The target is sarcosine oxidase from an unclassified Bradyrhizobium, possibly a single domain of the enzyme.

Target sequence: MALSSIEIFNLSFLPRSGFKGGGTLSAMQARGLTFENQPNRAFRQDDGTLCLVLAATEVFLLGSLGGNNTRLEELETTWHIEDAKGSYLMPRCHTHAWFALEGDRVPEMLAKLCAVDFRPSVFGDLSIAQTSVARLNSIVLRADLEKRRIYHLLADSTCSSYMLACLKDAAEEFGGRVKDAERLLS

Starting binder sequence: SKEKEEKVEKAIKILEDMYENGVIDKELLELAKELLKNEETEEEKYSLLPGSSQKAIFKYIYDYFLNN

Here is the predicted structure of the unmutated complex.
Amino acid sequence: MALSSIEIFNLSFLPRSGFKGGGTLSAMQARGLTFENQPNRAFRQDDGTLCLVLAATEVFLLGSLGGNNTRLEELETTWHIEDAKGSYLMPRCHTHAWFALEGDRVPEMLAKLCAVDFRPSVFGDLSIAQTSVARLNSIVLRADLEKRRIYHLLADSTCSSYMLACLKDAAEEFGGRVKDAERLLS
Amino acid sequence: SKEKEEKVEKAIKILEDMYENGVIDKELLELAKELLKNEETEEEKYSLLPGSSQKAIFKYIYDYFLNN
Repeated sequence: MALSSIEIFNLSFLPRSGFKGGGTLSAMQARGLTFENQPNRAFRQDDGTLCLVLAATEVFLLGSLGGNNTRLEELETTWHIEDAKGSYLMPRCHTHAWFALEGDRVPEMLAKLCAVDFRPSVFGDLSIAQTSVARLNSIVLRADLEKRRIYHLLADSTCSSYMLACLKDAAEEFGGRVKDAERLLS
Repeated sequence: SKEKEEKVEKAIKILEDMYENGVIDKELLELAKELLKNEETEEEKYSLLPGSSQKAIFKYIYDYFLNN
């Protein structure tokens, strides 16, 4: 059922990680992640986490609200700089604010803040845009929950309050409300 | 001290390797090298980095080599 209002969820509490460098894709596959070398695409993992391939040399890993985050968390705790082999840990747990957006009119809301076209006809499931949102360098990802269309927005954590205010302002004409993240599980 | 200088040199070599592998840009490389050598406190060093990702990278390197 399509809802007329937009819902905003703060997922910043979920674990995240990242790795960068020329050896990153090989290193992540050796650690059990599944994906293809397709920049600006995301890949669902069997534990419910997401692997975002930001570039041929960079992945960003997003924890799961309802899944198992053990492997993701262990990627950081078992990594040592002397074992880098051309792939370096990019700690992400506290470096980004993370919001999820749901509602049929989210693409219209985002058009107020960003030049990229997020309409579902041109921005498919598991697509990534690395772009400016509300003047901040941001990662925008579409990662649907079954038939629920969900957009994710990540930006520098020092700008979390600013970004949330911009999201609320842009969503106001669409009845935008901040909701508990647990609603994404239902 | 000589011990601190050795630890700083090891940290700088890692930062240079990160730059050569496209992990950090030149601006962060040069700033981080400068911060490793200066006499500021840890808190002051972290406050001079421009963003959360840059702080996190520097903190990992600093903790690993200088606080280990």

Nothing here is measured in a laboratory: every structure and every verdict on an interface comes from computer prediction.

## Candidate 1: D17P and S52K

With D17P and S52K, the binder ranks below the starting design. In the original, D17 in helix 1 hydrogen bonds to target Y88, while S52 in helix 4 rests against target T95 and hydrogen bonds to target D156 and S157. The candidate cannot be placed reliably, so its contacts are unknown. Proline tends to disrupt helices, and lysine is much longer than serine, so either substitution could be responsible.

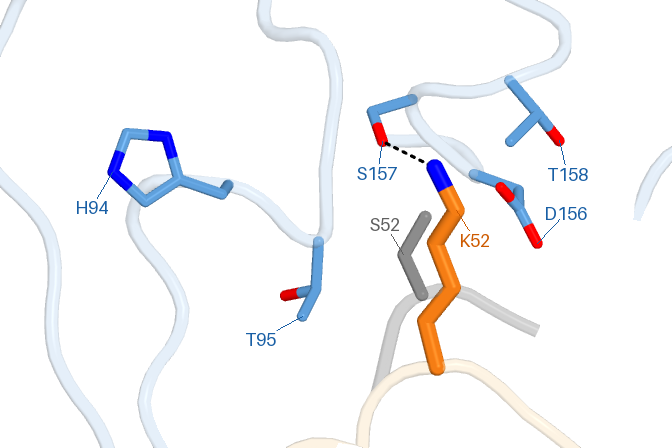
S52K is shown with the old side chain in gray, the new one in orange, and target residues including T95, D156 and S157 in blue. Each close-up shows one of several predicted models, with close polar atoms joined by dashes; the text goes by what most predictions agree on, which may be fewer bonds.

## Candidate 2: M18F and A56F

The pair M18F and A56F scores far below the starting design. Binder M18, in helix 1, lies against target Y88, and A56, in helix 4, against target P91. No dependable binding mode emerges after the change. A rigid ring may not fit where a flexible methionine or a small alanine sits, but the two effects cannot be separated.

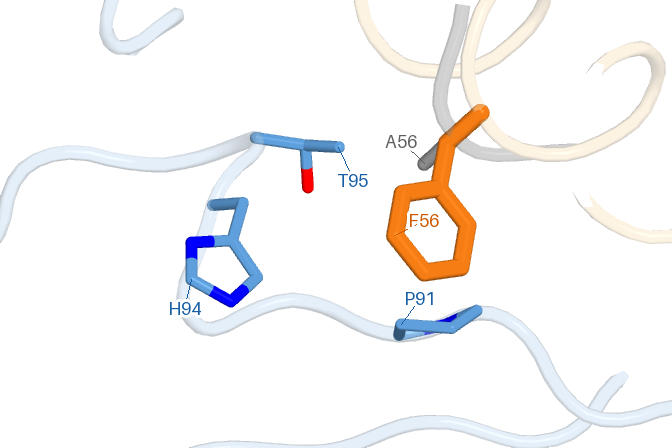
A56F is shown beside target P91, H94 and T95.

## Candidate 3: S53Y

S53Y alone ranks worse than the starting design. In helix 4, serine hydrogen bonds to target R92, whereas tyrosine leans on target M90. The binder also loses the backbone hydrogen bond from S52 to target D156 and the contact between Y60 and target L89. The ring's new packing apparently does not repay these losses.

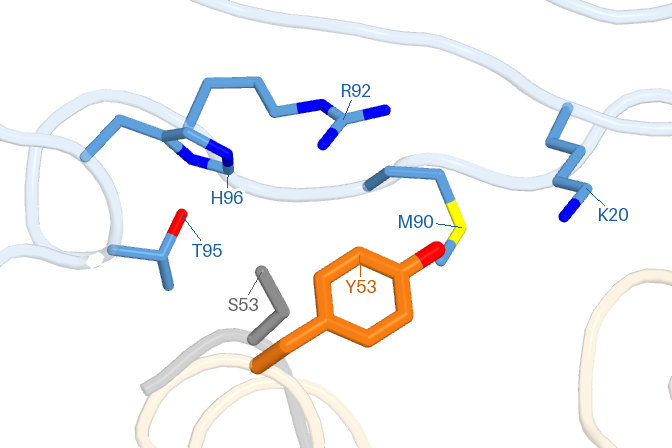
S53Y is shown with target residues including M90, R92 and T95.

## Candidate 4: M18W and A56F

Combining M18W with A56F ranks far lower than the starting design. The side chains facing target Y88 and P91 both grow, and again the predicted complex is too uncertain to interpret. Crowding is plausible, but because candidate 2 also carries A56F, this says little about tryptophan itself.

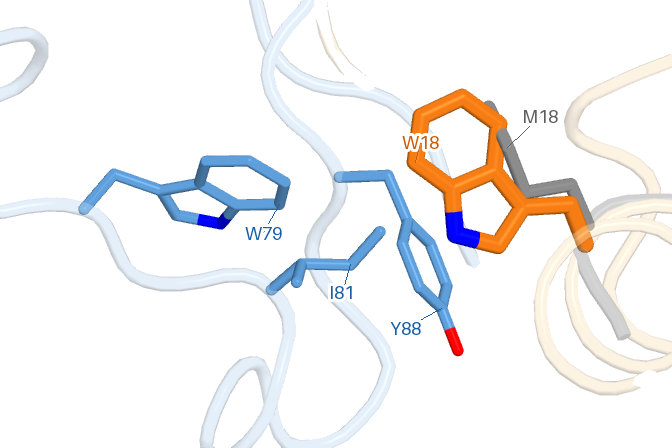
M18W is shown near target W79, I81 and Y88.

## Candidate 5: N21Q

N21Q ranks better than the starting design and becomes the current lead. Asparagine at this helix 1 position only grazes target G21, G22, G86 and Y88. Glutamine hydrogen bonds to the backbone of target G22 and packs against target G86. Glycine-rich loops leave their backbone accessible, and one extra methylene group probably brings the amide within reach.

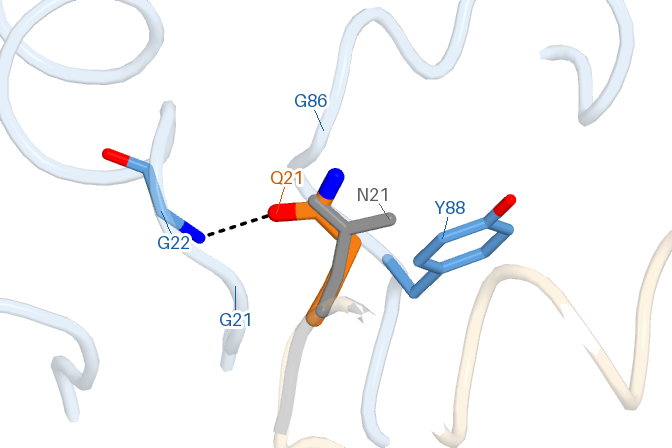
N21Q is shown with target G21, G22, G86 and Y88.

## Candidate 6: S52I and S53E

Together, S52I and S53E score above the current lead, and both are carried forward. Position 52 gives up its hydrogen bonds to target D156 and S157, and isoleucine packs against target T95 and T158, whose methyl groups suit a nonpolar neighbor. At position 53, the hydrogen bond to target R92 becomes a salt bridge. Both changes make chemical sense, though neither can claim the gain alone.

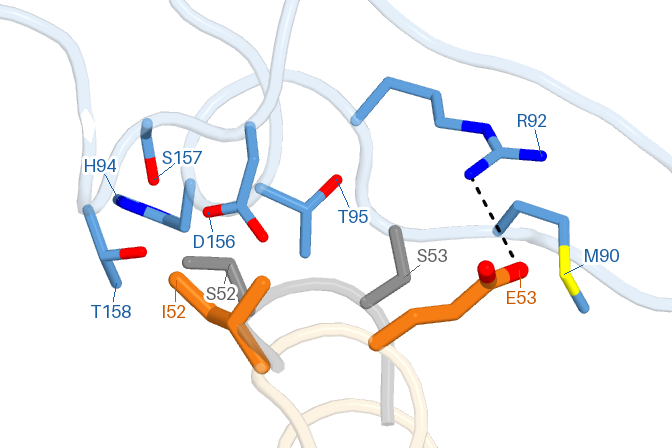
S52I and S53E are shown with target residues including R92, T95 and T158.

## Candidate 7: I52L

I52L ranks about level with the current lead, which keeps its isoleucine. Leucine contacts the same target residues, T95 and T158. This patch seems to accept an aliphatic side chain of this size wherever it branches.

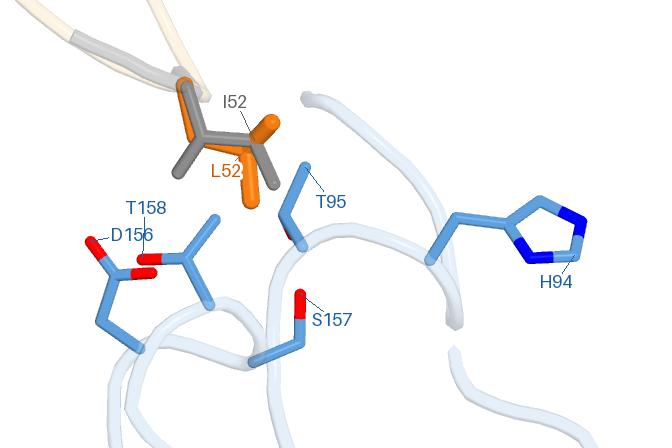
I52L is shown near target T95, D156 and T158.

## Candidate 8: M18F and I52L

When M18F accompanies I52L, the design ranks far worse than the current lead. No trustworthy arrangement is predicted, so the fate of the contacts with target Y88, T95 and T158 is unknown. Since I52L alone makes little difference, M18F is the likely cause. Methionine may bend to fit against target Y88 in a way phenylalanine cannot.

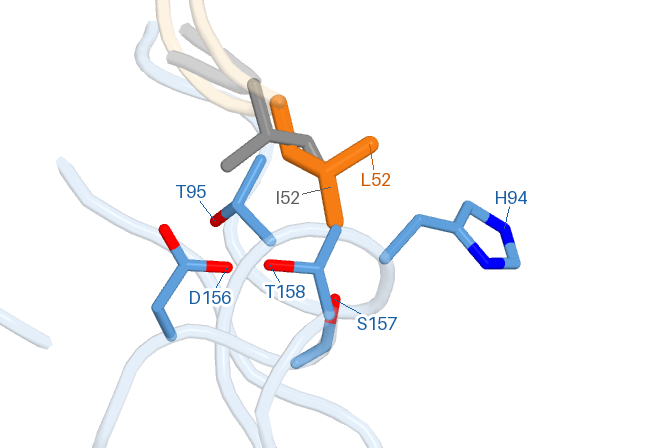
I52L, one of the two substitutions, is shown with target T95, S157 and T158.

## Candidate 9: Q21N and E53K

The candidate carrying Q21N and E53K scores far below the current lead. Back at asparagine, position 21 loses its hydrogen bond to target G22 and only brushes the surface, undoing candidate 5. Lysine at 53 rests on target T95 and cannot form the salt bridge with target R92, whose positive charge it shares. Both losses probably contribute.

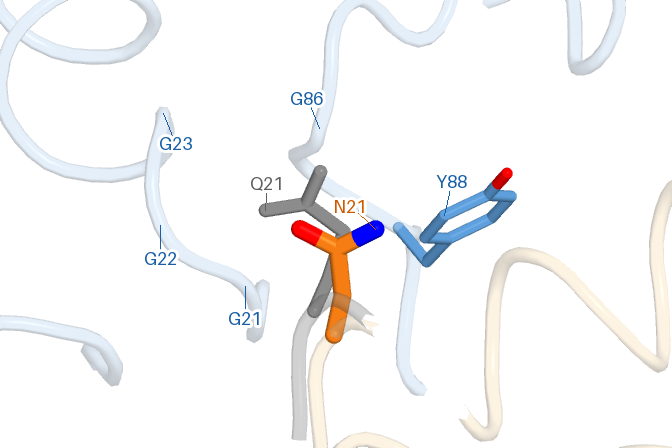
Q21N is shown beside target G21, G22 and G86.

## Candidate 10: V8A and Y46L

V8A with Y46L ranks higher than the current lead and replaces it. Neither position 8 in helix 1 nor position 46 in helix 3 keeps steady contact with the target, before or after. Elsewhere, binder E53 gains packing on target M90, and binder Y60 both packs on target L89 and hydrogen bonds to its backbone. Binder V23 loses contact with target M90. The smaller side chains may let the helices settle differently, but this is an inference, and their separate roles are unknown.

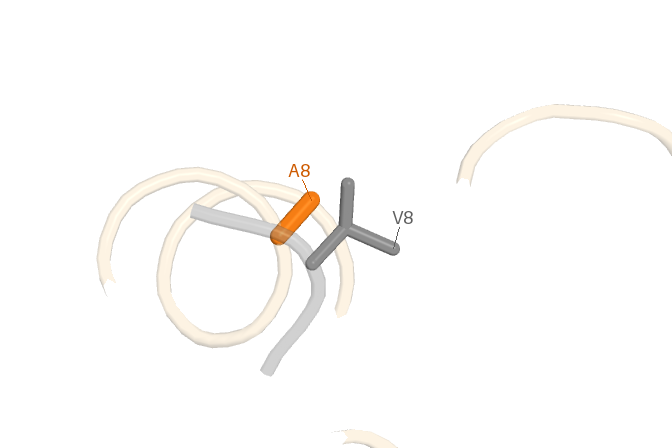
V8A is shown with no target residue close enough to draw.

## Candidate 11: E53W and I57Y

Introducing E53W and I57Y into helix 4 gives a design that ranks below the current lead. Tryptophan keeps the contact with target M90 but forfeits the salt bridge. Y57 trades isoleucine's contact with target M90 for packing on target Y88 and P91 and a hydrogen bond to the backbone of target L89. Binder I61 now reaches target I81, but binder Y60 loses its hold on target L89 and P91. The new tyrosine thus seems to take over an existing role instead of adding to it.

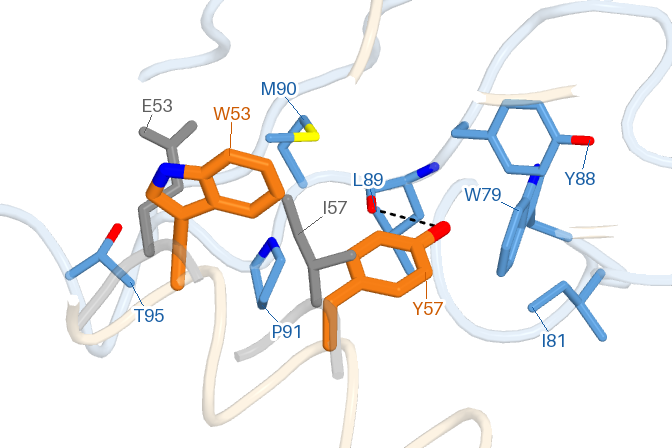
I57Y and E53W are shown with target residues including Y88, L89, M90 and P91.

## Candidate 12: Q21T and E53Y

With Q21T and E53Y, the binder ranks far lower than the current lead. Threonine makes only glancing contact, probably being too short to bond to target G22. Y53 lies on target T95, giving up both target M90 and R92, and binder Y60 loses its hydrogen bond to target L89. As in candidate 9, two polar anchors disappear together at positions 21 and 53.

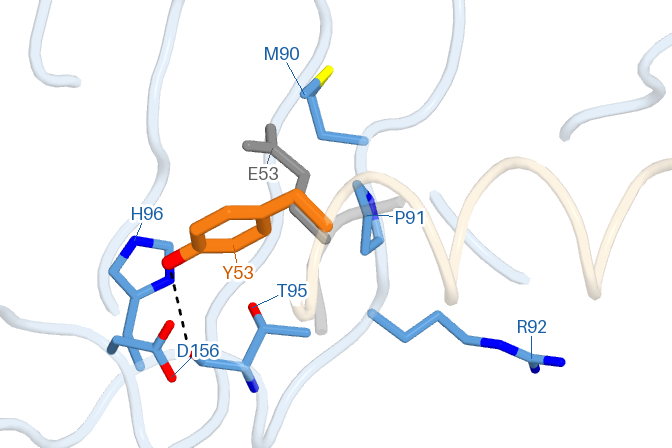
E53Y is shown near target M90, R92 and T95.

## Candidate 13: Q21E and E53S

Q21E paired with E53S ranks far worse than the current lead. Glutamate, as long as glutamine, still hydrogen bonds to the backbone of target G22, though it packs on target Y88 instead of G86. S53 only skims target R92, T95 and H96. Binder I61 gains contact with target I81, while binder D17 loses target Y88 and binder Y60 loses its hydrogen bond to target L89. The missing salt bridge may matter, as may repulsion between binder E21 and D17, one helical turn apart.

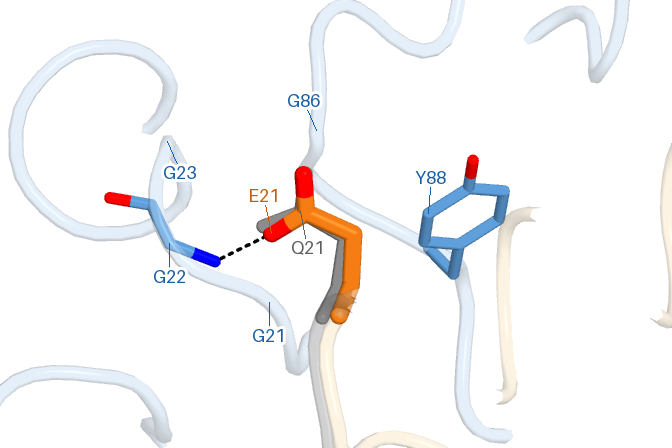
Q21E is shown with target G22, G86 and Y88.

## Candidate 14: E5K

E5K scores below the current lead. This helix 1 position has no lasting target contact with either charge. Even so, binder Y60 loses its packing on target L89 and P91 and its hydrogen bond to L89, while binder V23 regains target M90. This partly reverses the shifts in candidate 10, suggesting that the placement of Y60 matters. The contacts do not explain how the charge reversal acts.

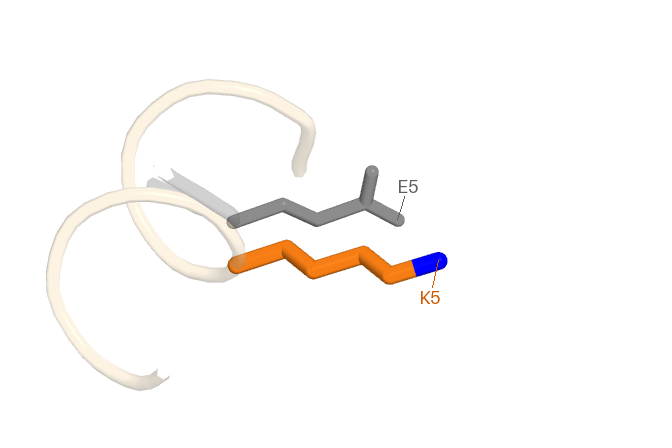
E5K is shown without any target residue in drawing range.

## Candidate 15: Q21Y and V23W

The combination of Q21Y and V23W ranks far below the current lead. It removes the glutamine that bonds to target G22 and the loop valine that sits against target K20 and Y88. The prediction settles on no credible complex. Two large rings may overfill this edge of the interface, although either might be enough.

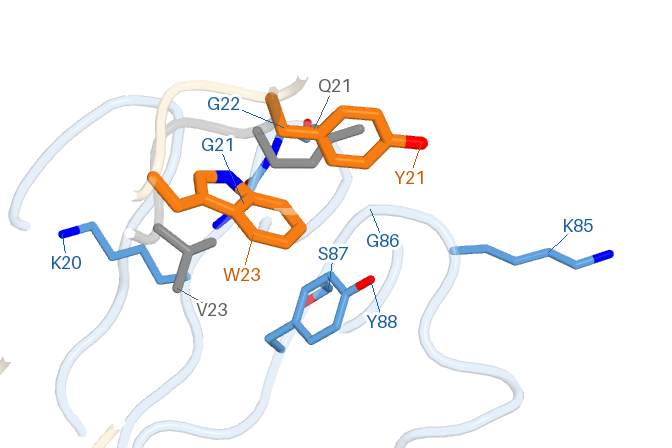
V23W and Q21Y are shown with target residues including K20, G22, G86 and Y88.

## Candidate 16: G22A and I52R

G22A with I52R ranks lower than the current lead. Binder loop position 22 has only marginal contact with target K20, whether as glycine or alanine. Arginine at 52 keeps the contact with target T158 and hydrogen bonds to target S157, but loses target T95. That exchange may be unfavorable, or alanine may strain a turn that needs glycine's flexibility.

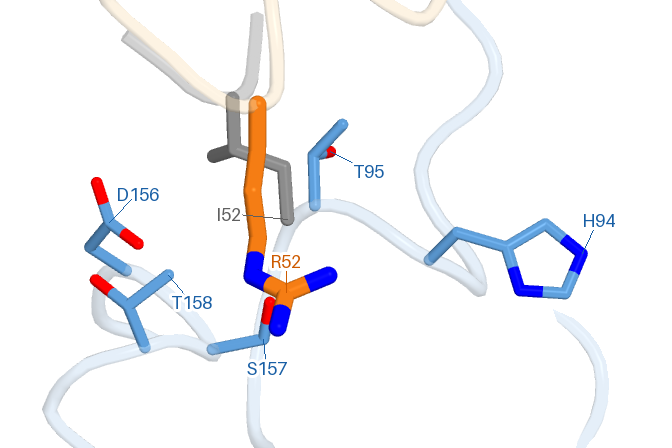
I52R is shown beside target T95, S157 and T158.

## What the predictions favor

The best design overall is candidate 10, which carries V8A, N21Q, Y46L, S52I and S53E. It ranks far above the starting design, and its interface is predicted with confidence.

Final binder sequence: SKEKEEKAEKAIKILEDMYEQGVIDKELLELAKELLKNEETEEEKLSLLPGIEQKAIFKYIYDYFLNN

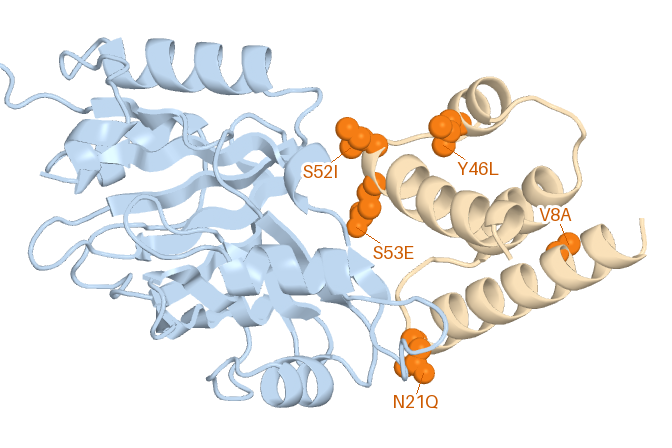
The whole final complex is shown with the target in pale blue, the binder in pale orange, and side chains that differ from the start as orange spheres.

On helix 1 and the following loop, the predictions favor surrounding target Y88 with moderately sized nonpolar side chains, I14, M18 and V23, alongside a hydrogen bond from D17. Position 21 does best with glutamine, a neutral polar side chain long enough to reach the backbone of target G22.

On helix 4, they favor isoleucine or leucine at 52 against target T95 and T158, and glutamate at 53 to pair with target R92. Binder A56 and I57 cover target P91 and M90. Binder Y60 spreads across target W79, I81, L89 and P91 while bonding to the L89 backbone, and binder Y64 packs on target I81 and bonds to target E82. These two tyrosines are never substituted, so their importance is inferred from contacts.

The predictions argue against new aromatic rings at 18 and 53 and against shorter side chains at 21. Rings at 21, 23, 56 and 57, proline at 17, and positive charge at 52 or 53 are also suspect, though each appears only alongside another substitution. Away from the interface, the predictions favor A8 with L46, and glutamate over lysine at 5, choices that all accompany closer contact between binder Y60 and target L89.